Antibody variants against an F5/8 type C domain-containing protein

The target is an F5/8 type C domain-containing protein: MVVEEHWWNGVNNPRGRRDVYICTDGSQWQVQAQIGGASGRSKIQQCPSRGSASILAGAWRASGSGWRAMPR

The starting antibody Fv, with heavy (H:) and light (L:) chains each numbered sequentially: VH: QVQLQESGPGLVKPSQTLSLTCSFSGFSLEDLDYGVGWIRQPSGKGLEWLAHIDYVDGTAYNPSLKSRLTISKDTSKNQVSLKITSVTAADTAVYFCARLDELTDSFDSWGQGTLVTVSS VL: DIQMTQSTSSLSASVGDRVTITCRASQSIGGMLNWYQQKPGKAVKLLIYWAKNLQSGVPSRFSGSGSGTDYTLTISSLQQEDFATYFCQQYIFRKATFGQGTKLEIK

Here is the predicted structure of the unmutated complex.
């Protein structure tokens, strides 16, 4: 799986850090929501398309503020 | 083991302020993963979310009730409180507190509820 | 604001039946939909989160599906203990909205 999009809520402290990733292998799409950085909790959801992955990731990000797109 | 328990006055007169307390165990509001929310249910009706509070994002309120609601926390006591001002008969309901899982945005553990009746 | 509609308020079924309960959002919610079970005298129970993920401890006869605006909860073989009221709920923009509920009754 390759990361196509990465969003970060702009918080440096692991206690408040949230990230969401949209990943693909070219045919399958995934959203990974993450709280607490790389060693925190995460949830992966399989999605049938990039469009559905983008909508889910956007819905999850909508619960917070300060989100920024990260370089690939 | 996660447990939440509501306590409240049972009976409140119209125009007064309703105060509710949620006492919980098995998690902390210093934990990024969790918040606490309040949901109510009038007799024979559906569930209505009122407010929640967490460590990172602070407070959130149901927009239709926001001017009357105040949620607060006492992290050292594992307690969350809700106040509703200027109550009427429409505020008669069972009041639940529930843990909000910040990863899934779901209420994954609920108290048993406490009935509050607004009556003269 | 997002409205959640459960068009069926009550539903009668027998033990062993396959039951489907529907929920519609007023706009796309991206799969951010949860299902709850409520029985009189018991705490409300989370069944399904993110439309199709089974909460720990929930029997496998429960499943969820849907995307966009249309979501379903399915009980593949109804058991006596499944007679309850079922609520869908969305959570977007730090605001939760519940459907009106669907009461599942003994036929």
């Amino acid at each position: 799986m390759v990361v196509e999009e990465h969003w970060w809520n702009g918080v440096n402290n692991p206690r408040g850090r949230r990230d969401v990733y949209i990943c693909t292998d070219g045919s399958q799409w995934q959203v990974q929501a993450q709280i607490g950085g790389a060693s925190g909790r995460s949830k992966i959801q399989q999605c049938p398309s990039r469009g559905s992955a983008s909508i889910l990731a956007g819905a999850w990000r909508a619960s917070g503020s300060g989100w920024r797109a990260m370089p690939r | 083991q996660v447990q939440l328990q509501e306590s409240g006055p049972g009976l409140v007169k119209p125009s007064q302020t309703l105060s509710l307390t949620c006492s919980f165990s098995g998690f902390s509001l210093e934990d990024l993963d969790y918040g606490v929310g309040w949901i109510r249910q009038p007799s024979g009706k559906g569930l209505e979310w009122l407010a929640h509070i967490d460590y990172v994002d602070g407070t959130a309120y149901n927009p239709s009730l926001k001017s009357r609601l105040t949620i607060s926390k006492d992290t050292s006591k594992n307690q969350v409180s809700l106040k509703i001002t200027s109550v009427t008969a429409a505020d008669t309901a069972v009041y639940f507190c529930a843990r909000l899982d910040e990863l899934t945005d779901s209420f994954d553990s609920w108290g048993q509820g406490t009935l509050v009746t607004v009556s003269s | 604001d997002i409205q959640m509609t459960q068009s069926t308020s009550s539903l009668s079924a027998s033990v062993g039946d396959r039951v489907t309960i529907t929920c519609r959002a007023s706009q796309s919610i991206g799969g951010m939909l949860n299902w709850y079970q409520q029985k009189p005298g018991k705490a409300v129970k989370l069944l399904i989160y993110w439309a199709k993920n089974l909460q720990s401890g929930v029997p496998s006869r429960f499943s969820g599906s849907g995307s966009g605006t249309d979501y379903t909860l399915t009980i593949s073989s109804l058991q006596q203990e499944d007679f309850a009221t079922y609520f869908c709920q969305q959570y977007i923009f730090r605001k939760a909205t519940f459907g009106q509920g669907t009461k599942l009754e003994i036929k």

Every structure and every shift in binding described here is a computed prediction, not a measurement.

1. Our first candidate pairs H:Asp101Trp with L:Trp50Thr. In the starting design, H:Asp101 forms a salt bridge with target Arg41, while L:Trp50 rests against target Ala33, Lys43, Gln45, Leu56 and Trp60. Predicted affinity falls sharply. The antibody cannot be placed reliably on the target. Losing either a charge pair or a broad aromatic surface could explain that, and we keep the starting design.

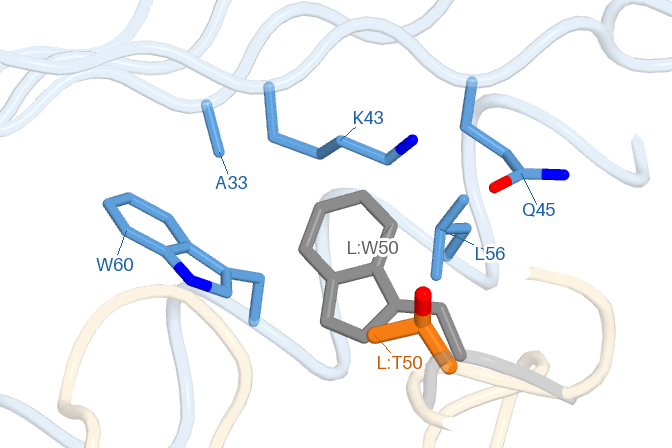
L:Trp50Thr, overlaid on the earlier pose, with the old side chain gray, the new one orange and target Ala33, Lys43, Gln45, Leu56 and Trp60 blue. Throughout, dashed lines are the polar contacts of just the one model drawn; the text counts only contacts that most of the models share.

2. Next come H:Asp57His and H:Leu103Asp. H:Asp57 pairs with the charge of target Arg18. H:Leu103, in CDR-H3, nestles among target Ala33, Ile35, Arg41, Ser42 and Lys43, and its backbone hydrogen-bonds to target Trp60. This candidate is predicted to bind far worse. No dependable bound structure emerges. Burying a carboxylate in place of leucine is probably costly, but so may be the loss of the acid facing target Arg18.

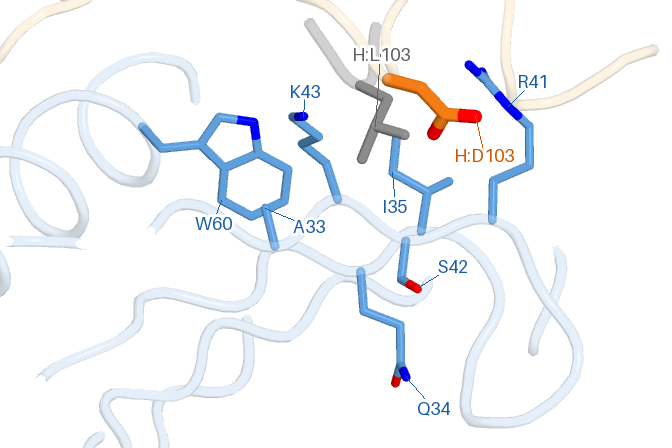
H:Leu103Asp, overlaid on the earlier pose, among target Ala33, Ile35, Arg41, Lys43 and Trp60.

3. Now take L:Trp50Tyr alone, exchanging one aromatic for another at the CDR-L2 position that reaches from target Lys43 and Gln45 to Leu56 and Trp60. The change is expected to reduce affinity greatly. The modelled complex is too uncertain to show what tyrosine touches. Aromatic character alone appears insufficient, and the site probably needs the size and shape of the indole.

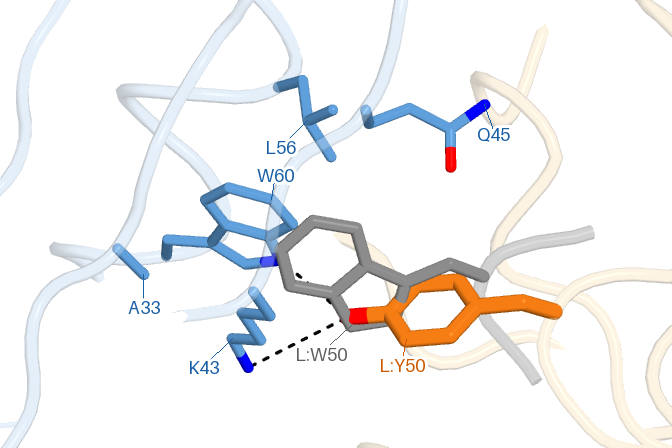
L:Trp50Tyr beside target Ala33, Lys43, Gln45, Leu56 and Trp60.

4. Here we combine H:Leu103Met with L:Ile92Phe. The leucine sits against target Ala33 and Ile35 and the strand from Arg41 to Lys43, whereas L:Ile92, in CDR-L3, only grazes target Ala59 and Ala62. The pair underperforms badly in silico. There is no trustworthy placement to inspect. Both changes stay hydrophobic, so we might suspect shape: methionine is longer and more flexible than leucine, and phenylalanine could crowd the target helix.

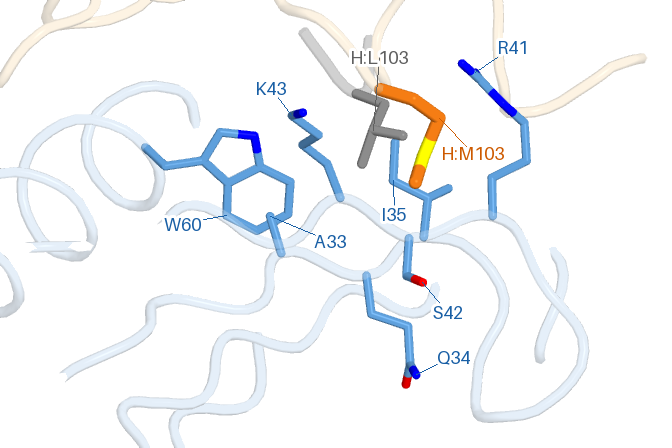
H:Leu103Met, superimposed on the earlier pose, with target Ala33, Ile35, Arg41, Lys43 and Trp60.

5. This candidate carries H:Leu103Arg and L:Asn53Arg. The leucine's neighbours include target Ile35, Arg41 and Lys43, and L:Asn53, in CDR-L2, hydrogen-bonds to target Lys43 and Gln45. Predicted affinity falls steeply. The new contacts cannot be assigned with confidence. Both changes bring positive charge toward an already basic surface, making repulsion plausible, though this pair cannot tell us how much each contributes.

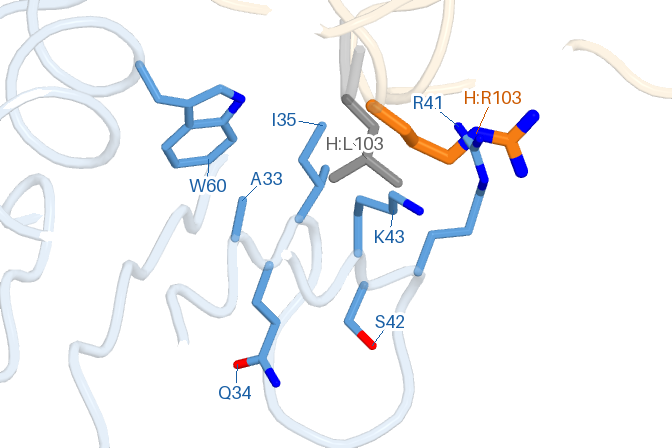
H:Leu103Arg, overlaid on the earlier pose, near target Ile35, Arg41, Ser42 and Lys43.

6. Still working from the starting design, we try H:Glu102Asp with L:Asn53Arg. H:Glu102 makes a salt bridge from CDR-H3 to target Arg18, and the asparagine bonds to target Lys43 and Gln45. Together they are predicted to impair binding severely. The binding geometry is left unresolved. The shorter acid may struggle to reach its partner, but L:Asn53Arg, shared with the previous candidate, could equally be responsible.

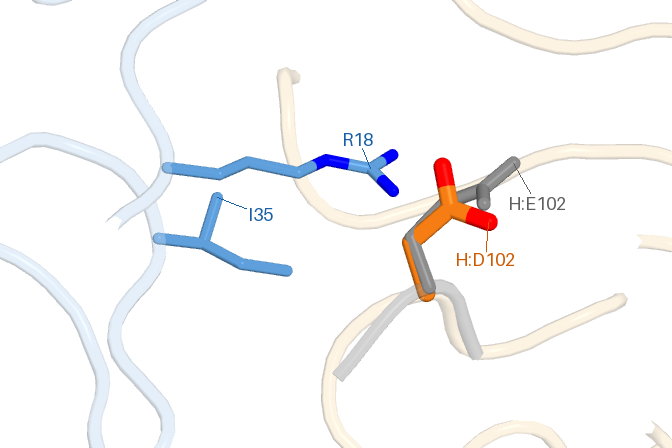
H:Glu102Asp, superimposed on the earlier pose, with target Arg18 and Ile35.

7. Consider L:Phe93Gly, which removes a CDR-L3 ring that lies against target Ala62. Predicted affinity rises, and this becomes the best design so far. The glycine merely brushes target Ala62 and Ser63, and elsewhere H:Leu32 loses its packing against target Ile35, so the contacts do not explain the gain. Perhaps less bulk or a freer backbone lets the loop settle beside the target helix. We carry L:Phe93Gly forward.

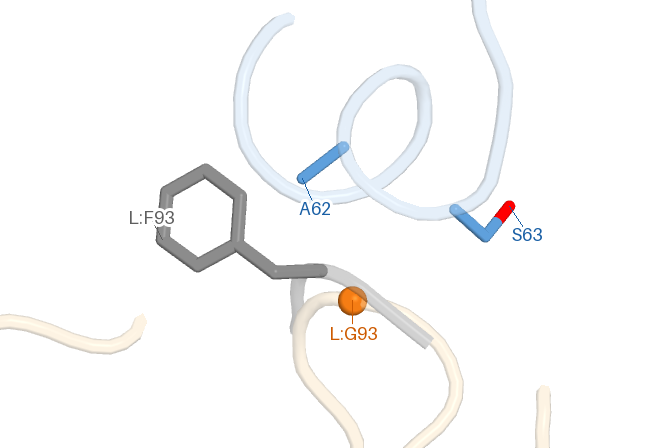
L:Phe93Gly next to target Ala62 and Ser63.

8. On that background we make H:Leu103Lys. The leucine here contacts target Ala33, Gln34, Ile35, Arg41, Ser42 and Lys43, and keeps its backbone hydrogen bond to target Trp60. The candidate is predicted to bind far worse than the best design so far. It yields no reliable complex. Lysine's charged tip probably suits neither the nonpolar side chains of this site nor the positive ones that flank it.

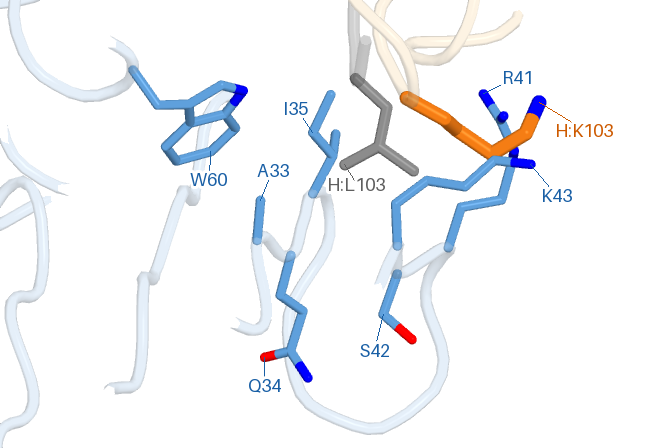
H:Leu103Lys, overlaid on the earlier pose, among target Ala33, Gln34, Ile35, Arg41 and Lys43.

9. What about H:Leu103Arg by itself, replacing the same leucine beside target Ile35, Arg41 and Lys43? It is expected to reduce affinity drastically. Again the antibody's position is uncertain, consistent with a site that prefers a compact, uncharged side chain. This change could account for candidate 5 unaided, so the effect of L:Asn53Arg remains open.

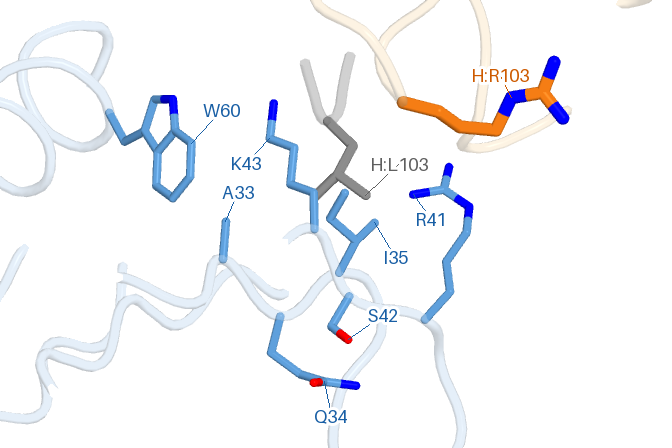
H:Leu103Arg with target Ala33, Ile35, Arg41, Lys43 and Trp60.

10. We move to CDR-H1 for H:Tyr34Glu, where the tyrosine makes only glancing contact with target Arg41. Predicted affinity is essentially unchanged, and we do not keep the change. The glutamate gains a salt bridge to target Arg41, but H:Asp101 loses its own. Hydrogen bonds also appear between H:Tyr55 and target Arg15, and from L:Lys52 to the backbone of target Gln46. One acid seems simply to take over from another, and the added hydrogen bonds bring no evident net benefit.

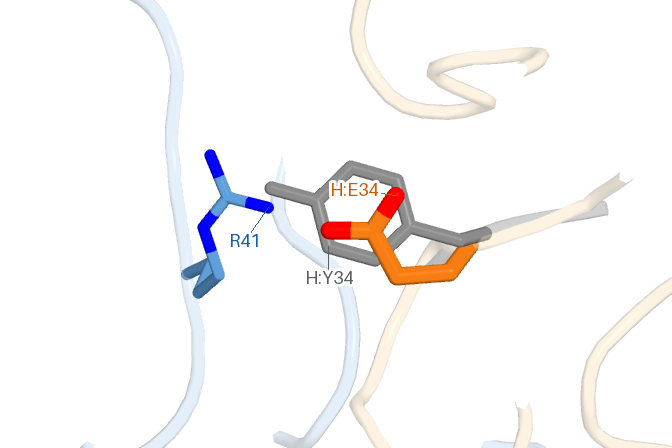
H:Tyr34Glu beside target Arg41.

11. The next pair is H:Asp31Ser and L:Lys52Asn. H:Asp31, in CDR-H1, has no persistent contact with the target, while L:Lys52, in CDR-L2, leans on target Gln45. This candidate outperforms the best design so far in silico, and we carry both changes forward. The serine likewise finds no lasting partner, but the asparagine hydrogen-bonds to target Gln45, and L:Trp50 gives up its packing against target Ala33. The new bond and the removal of a positive charge near a basic surface may both help, although we cannot exclude a contribution from the serine.

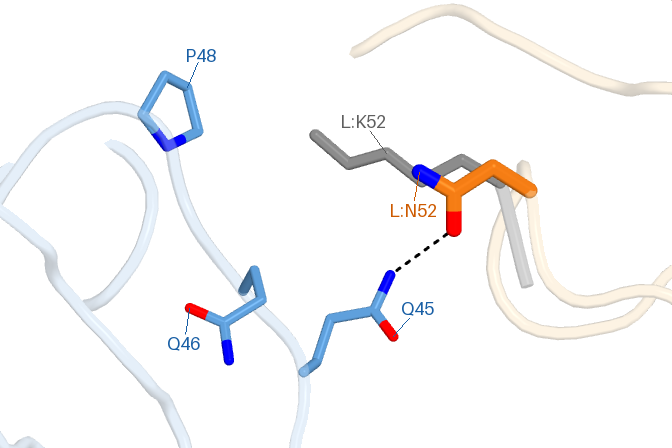
L:Lys52Asn near target Gln45, Gln46 and Pro48.

12. Now we introduce H:Asp57Glu and L:Gly30Leu. The CDR-H2 aspartate is salt-bridged to target Arg18, and the CDR-L1 glycine lies just within reach of target Ile55 and Leu56. Predicted affinity falls a long way. No bound arrangement is convincing enough to interpret. A longer acid could misalign the salt bridge, or leucine could be too large for the glycine's place.

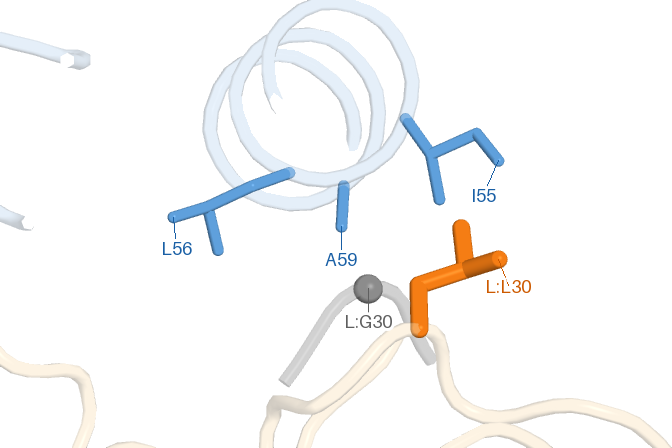
L:Gly30Leu facing target Ile55, Leu56 and Ala59.

13. With L:Gly30Tyr we alter only that glycine, at the edge of target Ile55 and Leu56. The change is predicted to impair binding heavily. Tyrosine does settle against target Ile55 and Ala59, but L:Trp50 loses a backbone hydrogen bond to target Gln45, and L:Ile92 no longer presses on target Ala59. Added bulk here probably shifts the light chain, gaining a local contact at the expense of existing ones.

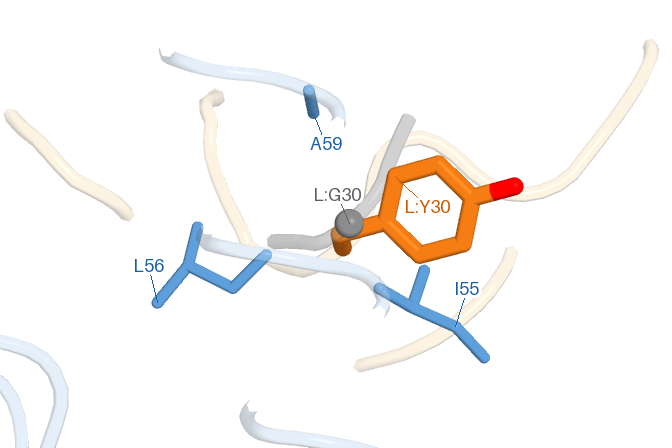
L:Gly30Tyr facing target Ile55, Leu56 and Ala59.

14. This candidate joins H:Asp33Met to H:Glu102Val. H:Asp33, in CDR-H1, lies along target Arg41 and pairs with its charge, while H:Glu102 bridges to target Arg18. It underperforms in silico by a wide margin. Methionine still touches target Arg41 and valine skims target Arg18, but neither can form a salt bridge. L:Trp50 also loses its backbone bond to target Gln45 and its packing with target Leu56. Nonpolar contact seems a poor substitute for charge pairing, though we cannot separate the two changes.

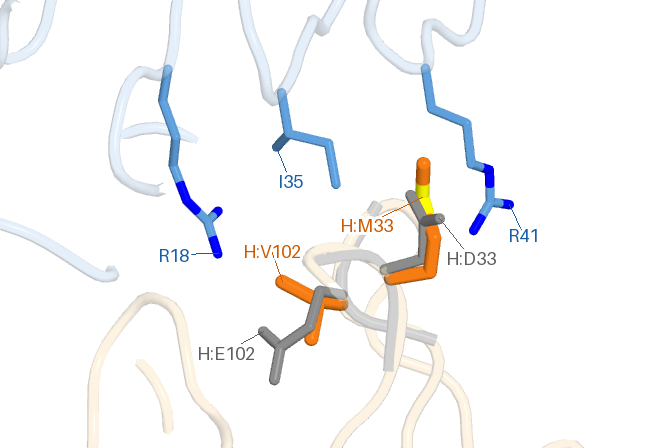
H:Glu102Val and H:Asp33Met with target Arg18, Ile35 and Arg41.

15. Take H:Val56Leu together with H:Leu103Gly. The CDR-H2 valine lightly contacts target Arg15, and the leucine occupies its site among target Ala33, Ile35, Arg41, Ser42 and Lys43. The candidate is predicted to bind much worse. Its orientation on the target cannot be established. Glycine would leave the leucine's space empty, a plausible cause, although H:Val56Leu is never tested alone.

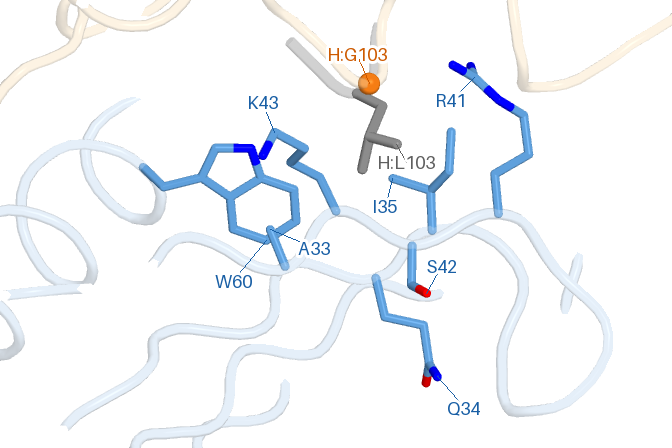
H:Leu103Gly, overlaid on the earlier pose, among target Ala33, Ile35, Arg41, Ser42 and Lys43.

The best design overall is candidate 11, carrying H:Asp31Ser, L:Lys52Asn and L:Phe93Gly. It is predicted to bind far better than the starting design, with moderate confidence in the modelled interface.

Its sequence is: VH: QVQLQESGPGLVKPSQTLSLTCSFSGFSLESLDYGVGWIRQPSGKGLEWLAHIDYVDGTAYNPSLKSRLTISKDTSKNQVSLKITSVTAADTAVYFCARLDELTDSFDSWGQGTLVTVSS VL: DIQMTQSTSSLSASVGDRVTITCRASQSIGGMLNWYQQKPGKAVKLLIYWANNLQSGVPSRFSGSGSGTDYTLTISSLQQEDFATYFCQQYIGRKATFGQGTKLEIK

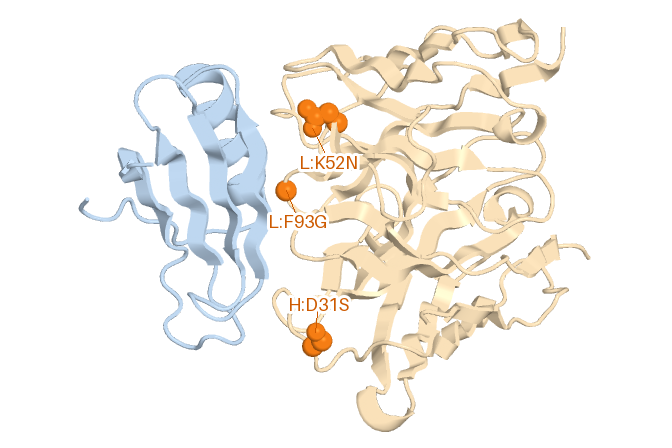
The whole final complex, with the target pale blue, the antibody pale orange and the side chains that differ from the start as orange spheres.

So what does this target want from a binder? The predictions favor well-fitted hydrophobic anchors: leucine at H:103, against target Ala33, Ile35 and the strand from Arg41 to Lys43, and tryptophan at L:50, across target Lys43, Gln45, Leu56 and Trp60. L:Met32 extends that contact along the target helix, though it is never varied.

Around these anchors, the predictions favor acids facing the target's arginines, with H:Asp33 and H:Asp101 at target Arg41, and H:Asp57 and H:Glu102 at target Arg18. They also favor neutral hydrogen-bonding side chains, L:Asn52 and L:Asn53, toward target Gln45 and, for the latter, Lys43. Support for these polar positions comes from modelled contacts and paired changes, so their individual weights are uncertain.

Beside the target helix, small residues do better in silico: glycine is preferred to phenylalanine at L:93 and to tyrosine at L:30. The predictions argue against positive charge at H:103, a smaller ring at L:50, trading away the arginine-facing acids, and adding bulk at the rim simply to gain another contact.